The target is the S-Ena type endospore appendage from Chengkuizengella.

Target sequence: MSCYSSKSDVCCPISCAGIKLFPTQLILIKRCTPIRHACDNVEFNIFQTTLSPTSTELPKGFITVMNNSTECFMTVNVTENGNLPVPYQNIPPGGSITIEVNDLVSVDIVCNDGNDMPVAGAFCEGTFEADLQYSITK

Starting minibinder sequence: SLLSELLKNPGWNRITILFDTLEEAEEEKEEVIEEYREYFGSDDGLTIRIEEDEDGIYHLIYEF

A model of the two together, with the target as the first chain:
Amino acid sequence: MSCYSSKSDVCCPISCAGIKLFPTQLILIKRCTPIRHACDNVEFNIFQTTLSPTSTELPKGFITVMNNSTECFMTVNVTENGNLPVPYQNIPPGGSITIEVNDLVSVDIVCNDGNDMPVAGAFCEGTFEADLQYSITK
Amino acid sequence: SLLSELLKNPGWNRITILFDTLEEAEEEKEEVIEEYREYFGSDDGLTIRIEEDEDGIYHLIYEF
């Protein structure tokens, strides 16, 4: 990483000394995915990496799930670094959660009545947002 | 590819890739356009540009 300012190309020792020893490409992703799924207690995928679950290049950052449902609770299952999913349970109607993620592999959602039962005729609605950073070795 | 990963789920995407030189950013821009065209048959729907920041780093920015 080069150390630059808007007024000069003065190189700070730490940024100059470390420039491209292991050249990495920084990729920043902002995405927004609408959520609409039957409130049927059946898990569905909203994010899936194409990288290996044990890759050292898995992304990090923040995800936000907004539950705009009127009747449905959302459980957000976050899978990192090949580990078992970590549940963020029972986000209520009108609620939201922002989760810091490291080495993100997948995000899956379950929508139900808050007690692992369907809500007949109801839809789980909301938004999945992700602000992710990939560092890829060239 | 990153494009194929993002297209697995519906939604809007903005991607920013940082480069030290304009030449590198322009080369990647051409590759992104080519990959997008292979997938969709045209580059309609792709917004893509290169911007230089205050530190002299080039940002390749694309949305779809």
């Amino acid at each position: 990483m080069s150390c630059y300012s808007s007024k000069s190309d003065v190189c700070c020792p730490i940024s100059c000394a470390g420039i491209k020893l292991f050249p990495t490409q920084l990729i920043l992703i902002k995405r927004c995915t609408p959520i609409r799924h039957a409130c049927d207690n059946v898990e569905f995928n909203i994010f899936q990496t194409t990288l290996s679950p044990t890759s050292t290049e898995l992304p990090k950052g923040f995800i936000t799930v907004m539950n705009n449902s009127t009747e449905c609770f959302m459980t957000v299952n976050v899978t990192e670094n090949g580990n078992l999913p970590v549940p963020y349970q029972n986000i209520p109607p009108g609620g939201s959660i922002t989760i810091e993620v490291n080495d993100l592999v997948s995000v899956d959602i379950v929508c139900n009545d808050g007690n692992d039962m369907p809500v007949a005729g109801a839809f789980c609605e909301g938004t999945f947002e992700a602000d992710l950073q990939y560092s890829i070795t060239k | 590819s990153l494009l194929s990963e993002l297209l697995k789920n519906p939604g809007w995407n903005r991607i920013t890739i940082l480069f030290d030189t304009l030449e590198e950013a322009e080369e990647e821009k051409e590759e992104v356009i080519e990959e997008y065209r292979e997938y969709f048959g045209s580059d309609d729907g792709l917004t893509i540009r290169i911007e230089e920041d205050e530190d002299g780093i080039y940002h390749l920015i694309y949305e779809f």

Every structure and effect on binding described here is a computed estimate, plausible but never measured.

## Design 1: R14P

Predicted affinity for R14P is severely compromised relative to the starting binder, which remains the baseline. Binder R14 sits in the first strand and shares a backbone hydrogen bond with target K30. With proline there, the binder has no reliable placement. Proline lacks an amide hydrogen and fits poorly in a strand, so it probably disrupts the pairing between the proteins.

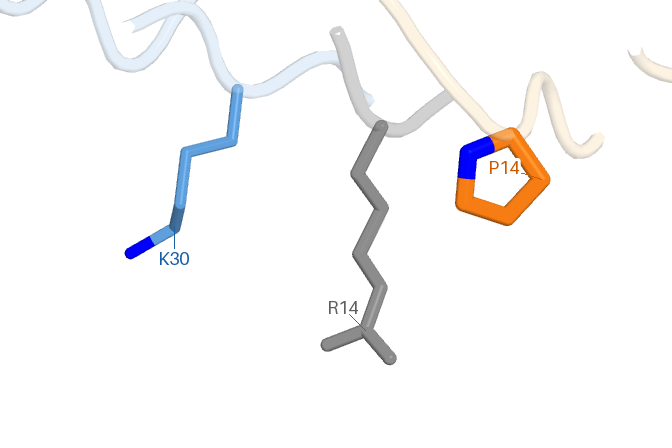
R14P beside target K30, with the old side chain in gray, the new one in orange and the target in blue. The close-ups each come from a single predicted structure, whose polar contacts are dashed; some don't hold up in repeat predictions, and the text doesn't count them.

## Design 2: D55W

The binding outlook for D55W is likely neutral, and the mutation is not kept. Binder position 55 lies in a loop, where neither aspartate nor tryptophan touches the target consistently. Binder E5 loses its hydrogen bond to the backbone of target T50, at no evident cost.

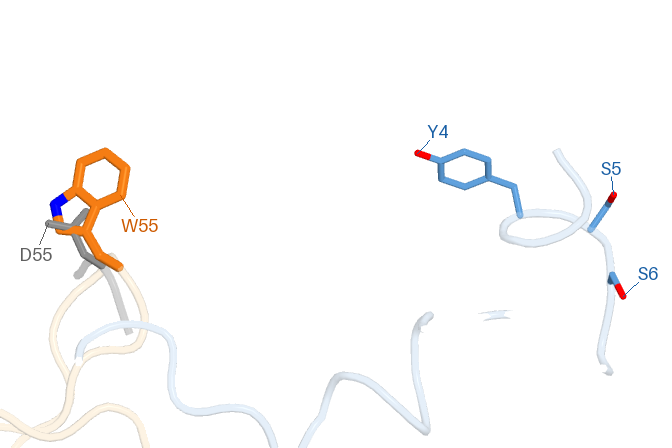
D55W, shown with target Y4, S5 and S6.

## Design 3: E5D

E5D is predicted to underperform the baseline. In the binder's first helix, E5 hydrogen-bonds to target T49, Y134 and the T50 backbone, and rests against both threonines. Aspartate, one carbon shorter, engages only T50, which suggests that reach matters here. Binder K8 also trades its contact with target T50 for a hydrogen bond to the Q48 backbone.

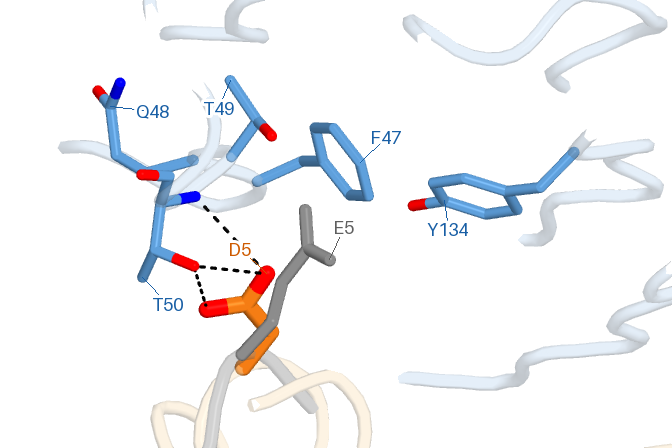
E5D among target F47, Q48, T49, T50 and Y134.

## Design 4: W12H

For W12H, the predicted outcome is a loss of affinity. Binder W12, in the first strand, lies against target K30 and C32 and pairs with the C32 backbone. Histidine keeps the backbone bond but loses the packing, and binder L18 no longer packs against target L26. The smaller, more polar ring probably cannot cover the surface that the indole does.

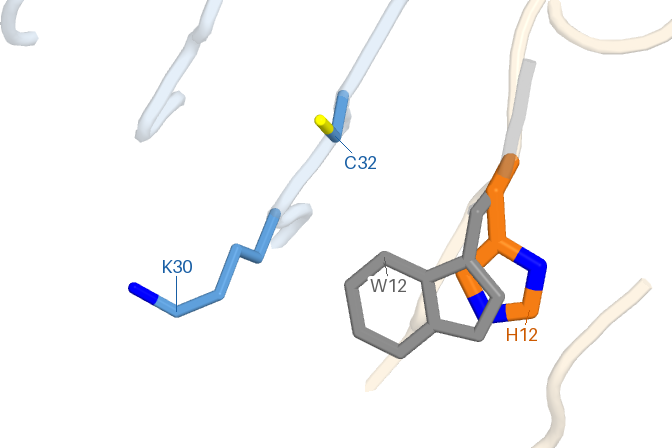
W12H next to target K30 and C32.

## Design 5: L18S

L18S compromises predicted affinity. Farther along the same strand, binder L18 meets target L26 through both backbone pairing and side-chain packing. Serine loses both, leaving a hydrogen bond from its backbone to target Q25, while binder F19 comes away from Q25. A nonpolar side chain here seems to help hold this end of the strand in place.

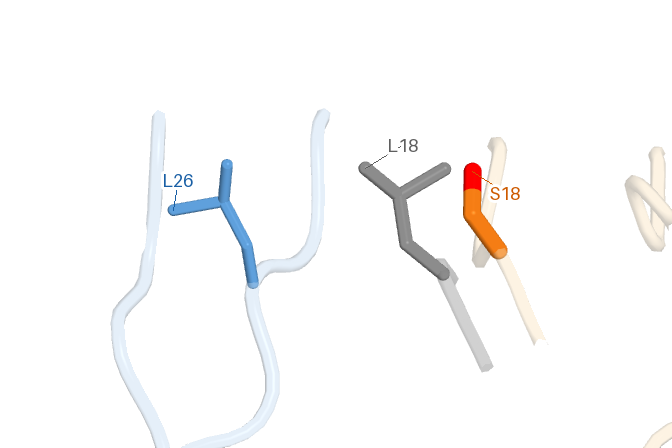
L18S beside target L26.

## Design 6: L2F+R14I+E24M

The predicted binding outlook for L2F+R14I+E24M is negative. In the baseline, binder L2 reaches from the first helix onto target I27, I29 and Y134, R14 pairs with target K30, and E24 in the second helix grazes target K138. The variant cannot be placed with confidence. Phenylalanine may crowd the hydrophobic patch, but any of the mutations could be responsible.

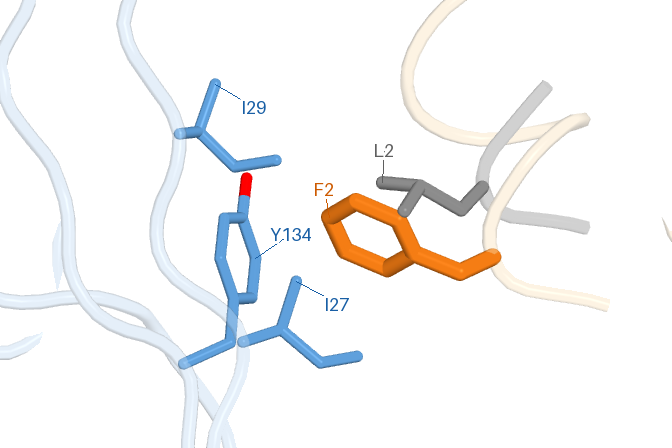
L2F with target I27, I29 and Y134.

## Design 7: I15L

I15L is expected to fall short of the baseline. Binder I15 rests on target I29 in the middle of the paired strand, and with leucine the modelled complex becomes uncertain. The two side chains are equal in size, so shape may be what counts: isoleucine branches close to the backbone and favors a strand conformation.

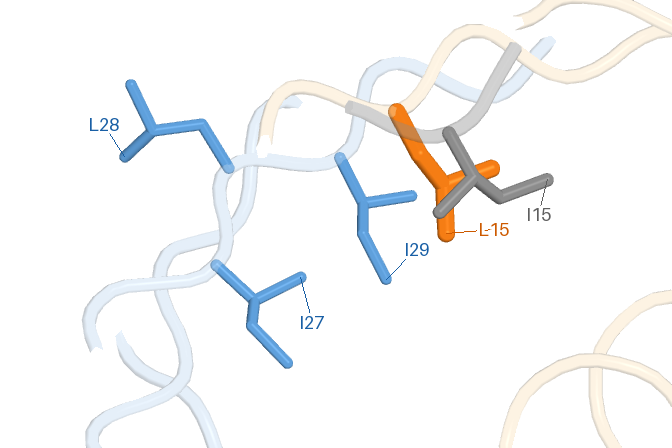
I15L alongside target I27, L28 and I29.

## Design 8: N13F

For N13F, the prediction is a large gain of affinity, and this design becomes the baseline. Binder N13, in the first strand, only brushes target K30 and R31, whereas phenylalanine settles against R31. An aromatic ring suits the flat, charged end of arginine, which may explain the gain. The binder also shifts, and its E5 loses contact with target T49 and the hydrogen bond to the T50 backbone.

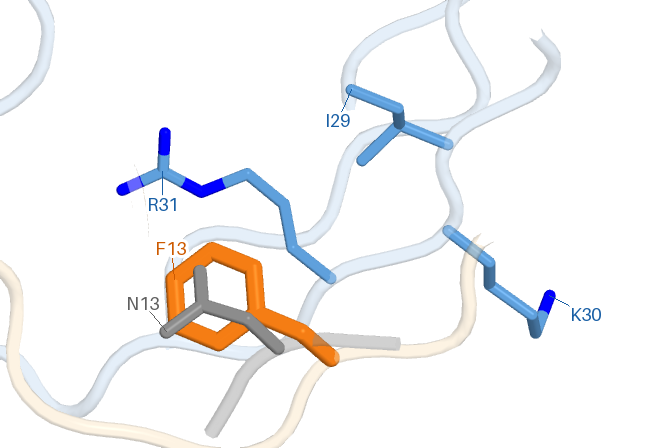
N13F near target I29, K30 and R31.

## Design 9: E5Q+N9Q+F13N

Modelled affinity for E5Q+N9Q+F13N is badly compromised. Binder Q5 lies against target T50 much as glutamate does. In the loop after the first helix, Q9 turns a marginal contact with target R31 into packing and a hydrogen bond. Binder N13 and the P10 backbone also bond to R31, but the aromatic packing is gone. These exposed polar bonds may be a poor exchange for the ring, though the mutations' effects cannot be separated.

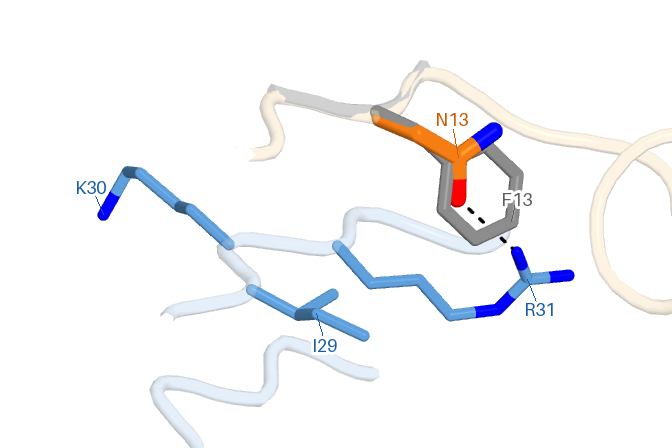
F13N with target I29, K30 and R31.

## Design 10: T16W

T16W has a strongly negative predicted binding outlook. Binder T16 pairs with the backbone of target L28 and packs against that residue, and tryptophan keeps both interactions. Elsewhere, binder L6 loses its contact with target I29. The bulky ring may disturb how the binder sits, but the local contacts do not explain so large a drop.

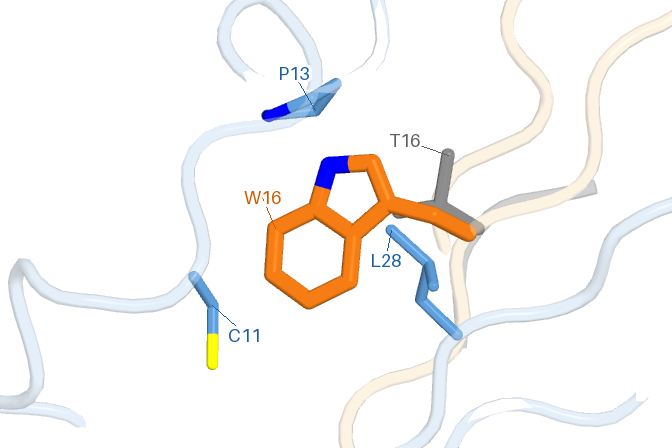
T16W with target C11, P13 and L28, the old binder laid onto the new pose.

## Design 11: W12P

W12P is predicted to trail the baseline by a wide margin. Binder W12 now rests on target K30 and still pairs with the C32 backbone; with proline, no dependable binding arrangement emerges. Histidine preserves that pairing in design 4 at a smaller cost, suggesting that both the ring and the backbone contribute.

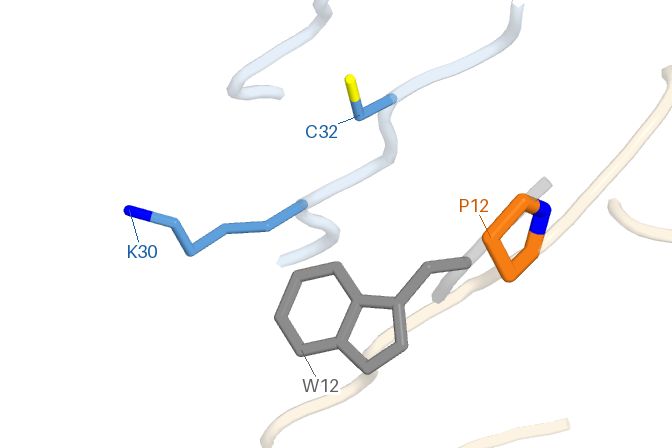
W12P beside target K30 and C32.

## Design 12: L2I+I15W+T16I

The expected outcome of L2I+I15W+T16I is a large loss of affinity. In the baseline, binder L2 covers target I27 and I29, binder I15 also meets I29, and binder T16 pairs with target L28. The variant's position on the target is unresolved. Tryptophan at 15 is a reasonable suspect, since even leucine fares poorly there, but it is not tested alone.

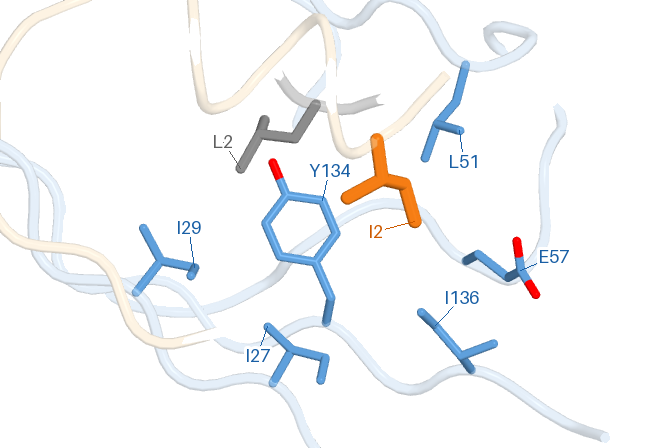
L2I amid target I27, I29, L51, E57, Y134 and I136.

## Design 13: F13L

Computed affinity is compromised by F13L. Leucine still leans on target R31, but the binder moves: L2 leaves target I29, W12 stops packing against target K30, and E5 moves its packing from target T50 to T49, regaining hydrogen bonds to T49 and the T50 backbone. In this setting, hydrophobicity alone does not appear to replace a flat ring.

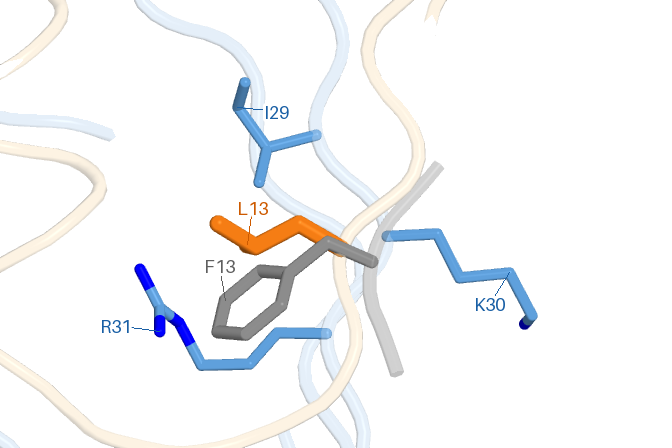
F13L next to target I29, K30 and R31.

## Design 14: I15W+I17V+D20N

For I15W+I17V+D20N, the modelled binding outlook is sharply negative. Beforehand, binder I15 contacts target I29, I17 contacts target Q25 and I27, and the loop residue D20 just reaches target K20. Afterward, no trustworthy complex is found. Sharing I15W with design 12 adds to the suspicion against bulk at 15, although trimming I17 or removing the D20 charge could also hurt.

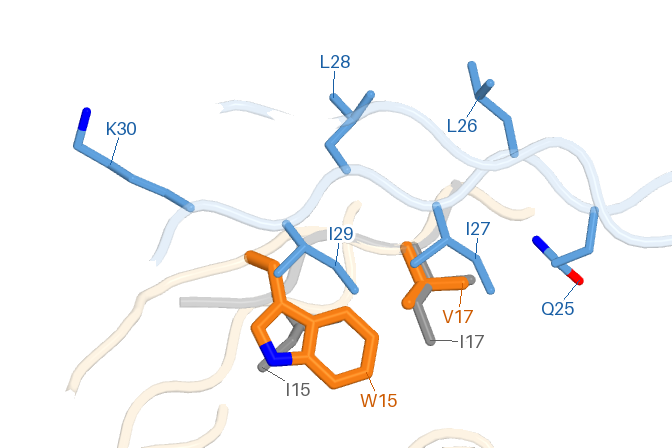
I17V and I15W with target Q25 through K30, the variant laid onto the earlier design's pose.

## Design 15: L2I+F13N+H59Y

L2I+F13N+H59Y is predicted to outperform the baseline, and all three mutations are carried forward. Binder residue 2 moves from target I27 and I29 to Y134 and I136, while N13 again only skims target K30 and R31. Binder W12 gains packing against R31, and binder N9 gains hydrogen bonds to target T33 and the C32 backbone as P10 loses its bond to T33.

Binder position 59, in the third strand, has no lasting target contact before or after. Isoleucine may fit the hydrophobic patch better, or tyrosine may support the fold; neither is isolated. The ring at 13 is evidently dispensable in this combination.

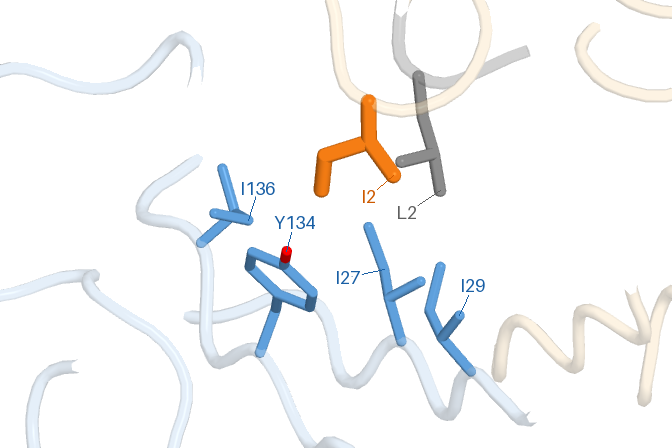
L2I with target I27, I29, Y134 and I136.

## Design 16: E5N

E5N brings a large predicted loss of affinity. Binder E5 lies against target T50 and hydrogen-bonds to its backbone, whereas asparagine hardly reaches it. The binder shifts, and its F19 loses contact with target Q25. As with E5D, the side chain seems too short, and here the missing charge may add to the cost.

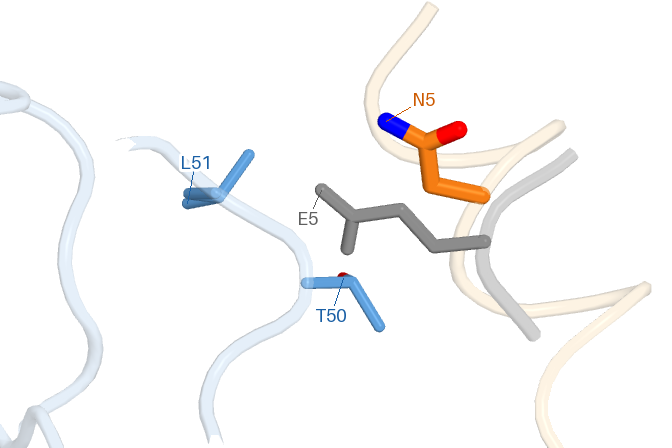
E5N near target T50 and L51, the old binder laid onto the new pose.

## Design 17: L6V+R14H+G56A

Expected affinity for L6V+R14H+G56A is compromised. Binder V6, in the first helix, still touches target I29, H14 keeps the backbone pairing with target K30, and position 56 in the third strand still has no steady target contact. Binder I2 picks up target I27 and I29, and the E5 backbone bonds to target R31, but binder W12 loses its packing there. That loss may matter, though the contacts single out no mutation.

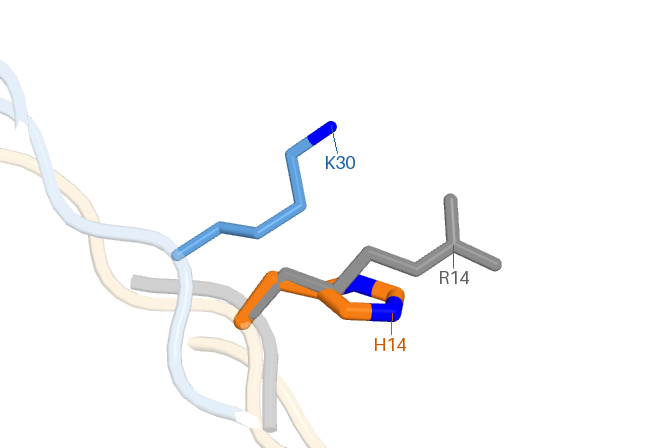
R14H beside target K30.

## Design 18: G11F

The predicted binding outlook for G11F is very poor, so the baseline stands. Binder G11 sits in the loop entering the first strand, lightly touching target C32 and P34. With phenylalanine, the binder finds no convincing position. The turn may need glycine's flexibility, or may simply lack room for a ring.

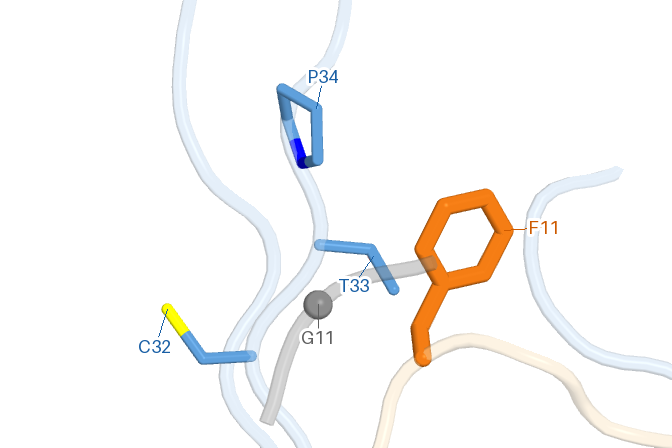
G11F with target C32, T33 and P34.

## The best design

Design 15 is the best overall, with far stronger predicted binding than the start. Because position 13 returns to asparagine, its net mutations are L2I+H59Y.

Final sequence: SILSELLKNPGWNRITILFDTLEEAEEEKEEVIEEYREYFGSDDGLTIRIEEDEDGIYYLIYEF

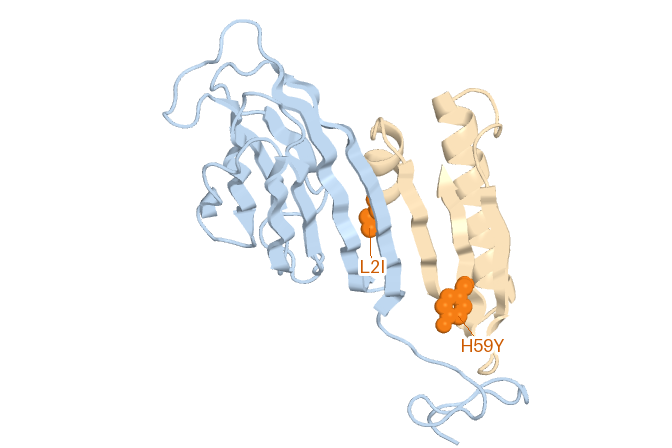
The final complex, with the target in pale blue, the binder in pale orange and the side chains of L2I+H59Y as orange spheres.

## What the target wants

The predictions favor a binder strand whose positions 12, 14, 16 and 18 pair with the backbones of target C32, K30, L28 and L26. Along it, they prefer tryptophan at 12 over target K30 to C32, isoleucine at 15 against target I29, threonine over tryptophan at 16, and a nonpolar residue such as leucine at 18. Binder I17 and F19 add packing around target Q25. Phenylalanine at 13 helps the starting sequence, apparently through target R31, but is untested with L2I+H59Y.

In the binder's first helix, the favored arrangement puts I2 on target Y134 and I136, L6 on target I29, and a full-length glutamate at 5 within reach of target T50. The predictions argue against proline at binder positions 12 and 14, bulk at 11 and 16 and probably 15, shorter side chains at 5, and smaller polar replacements at 12 and 18.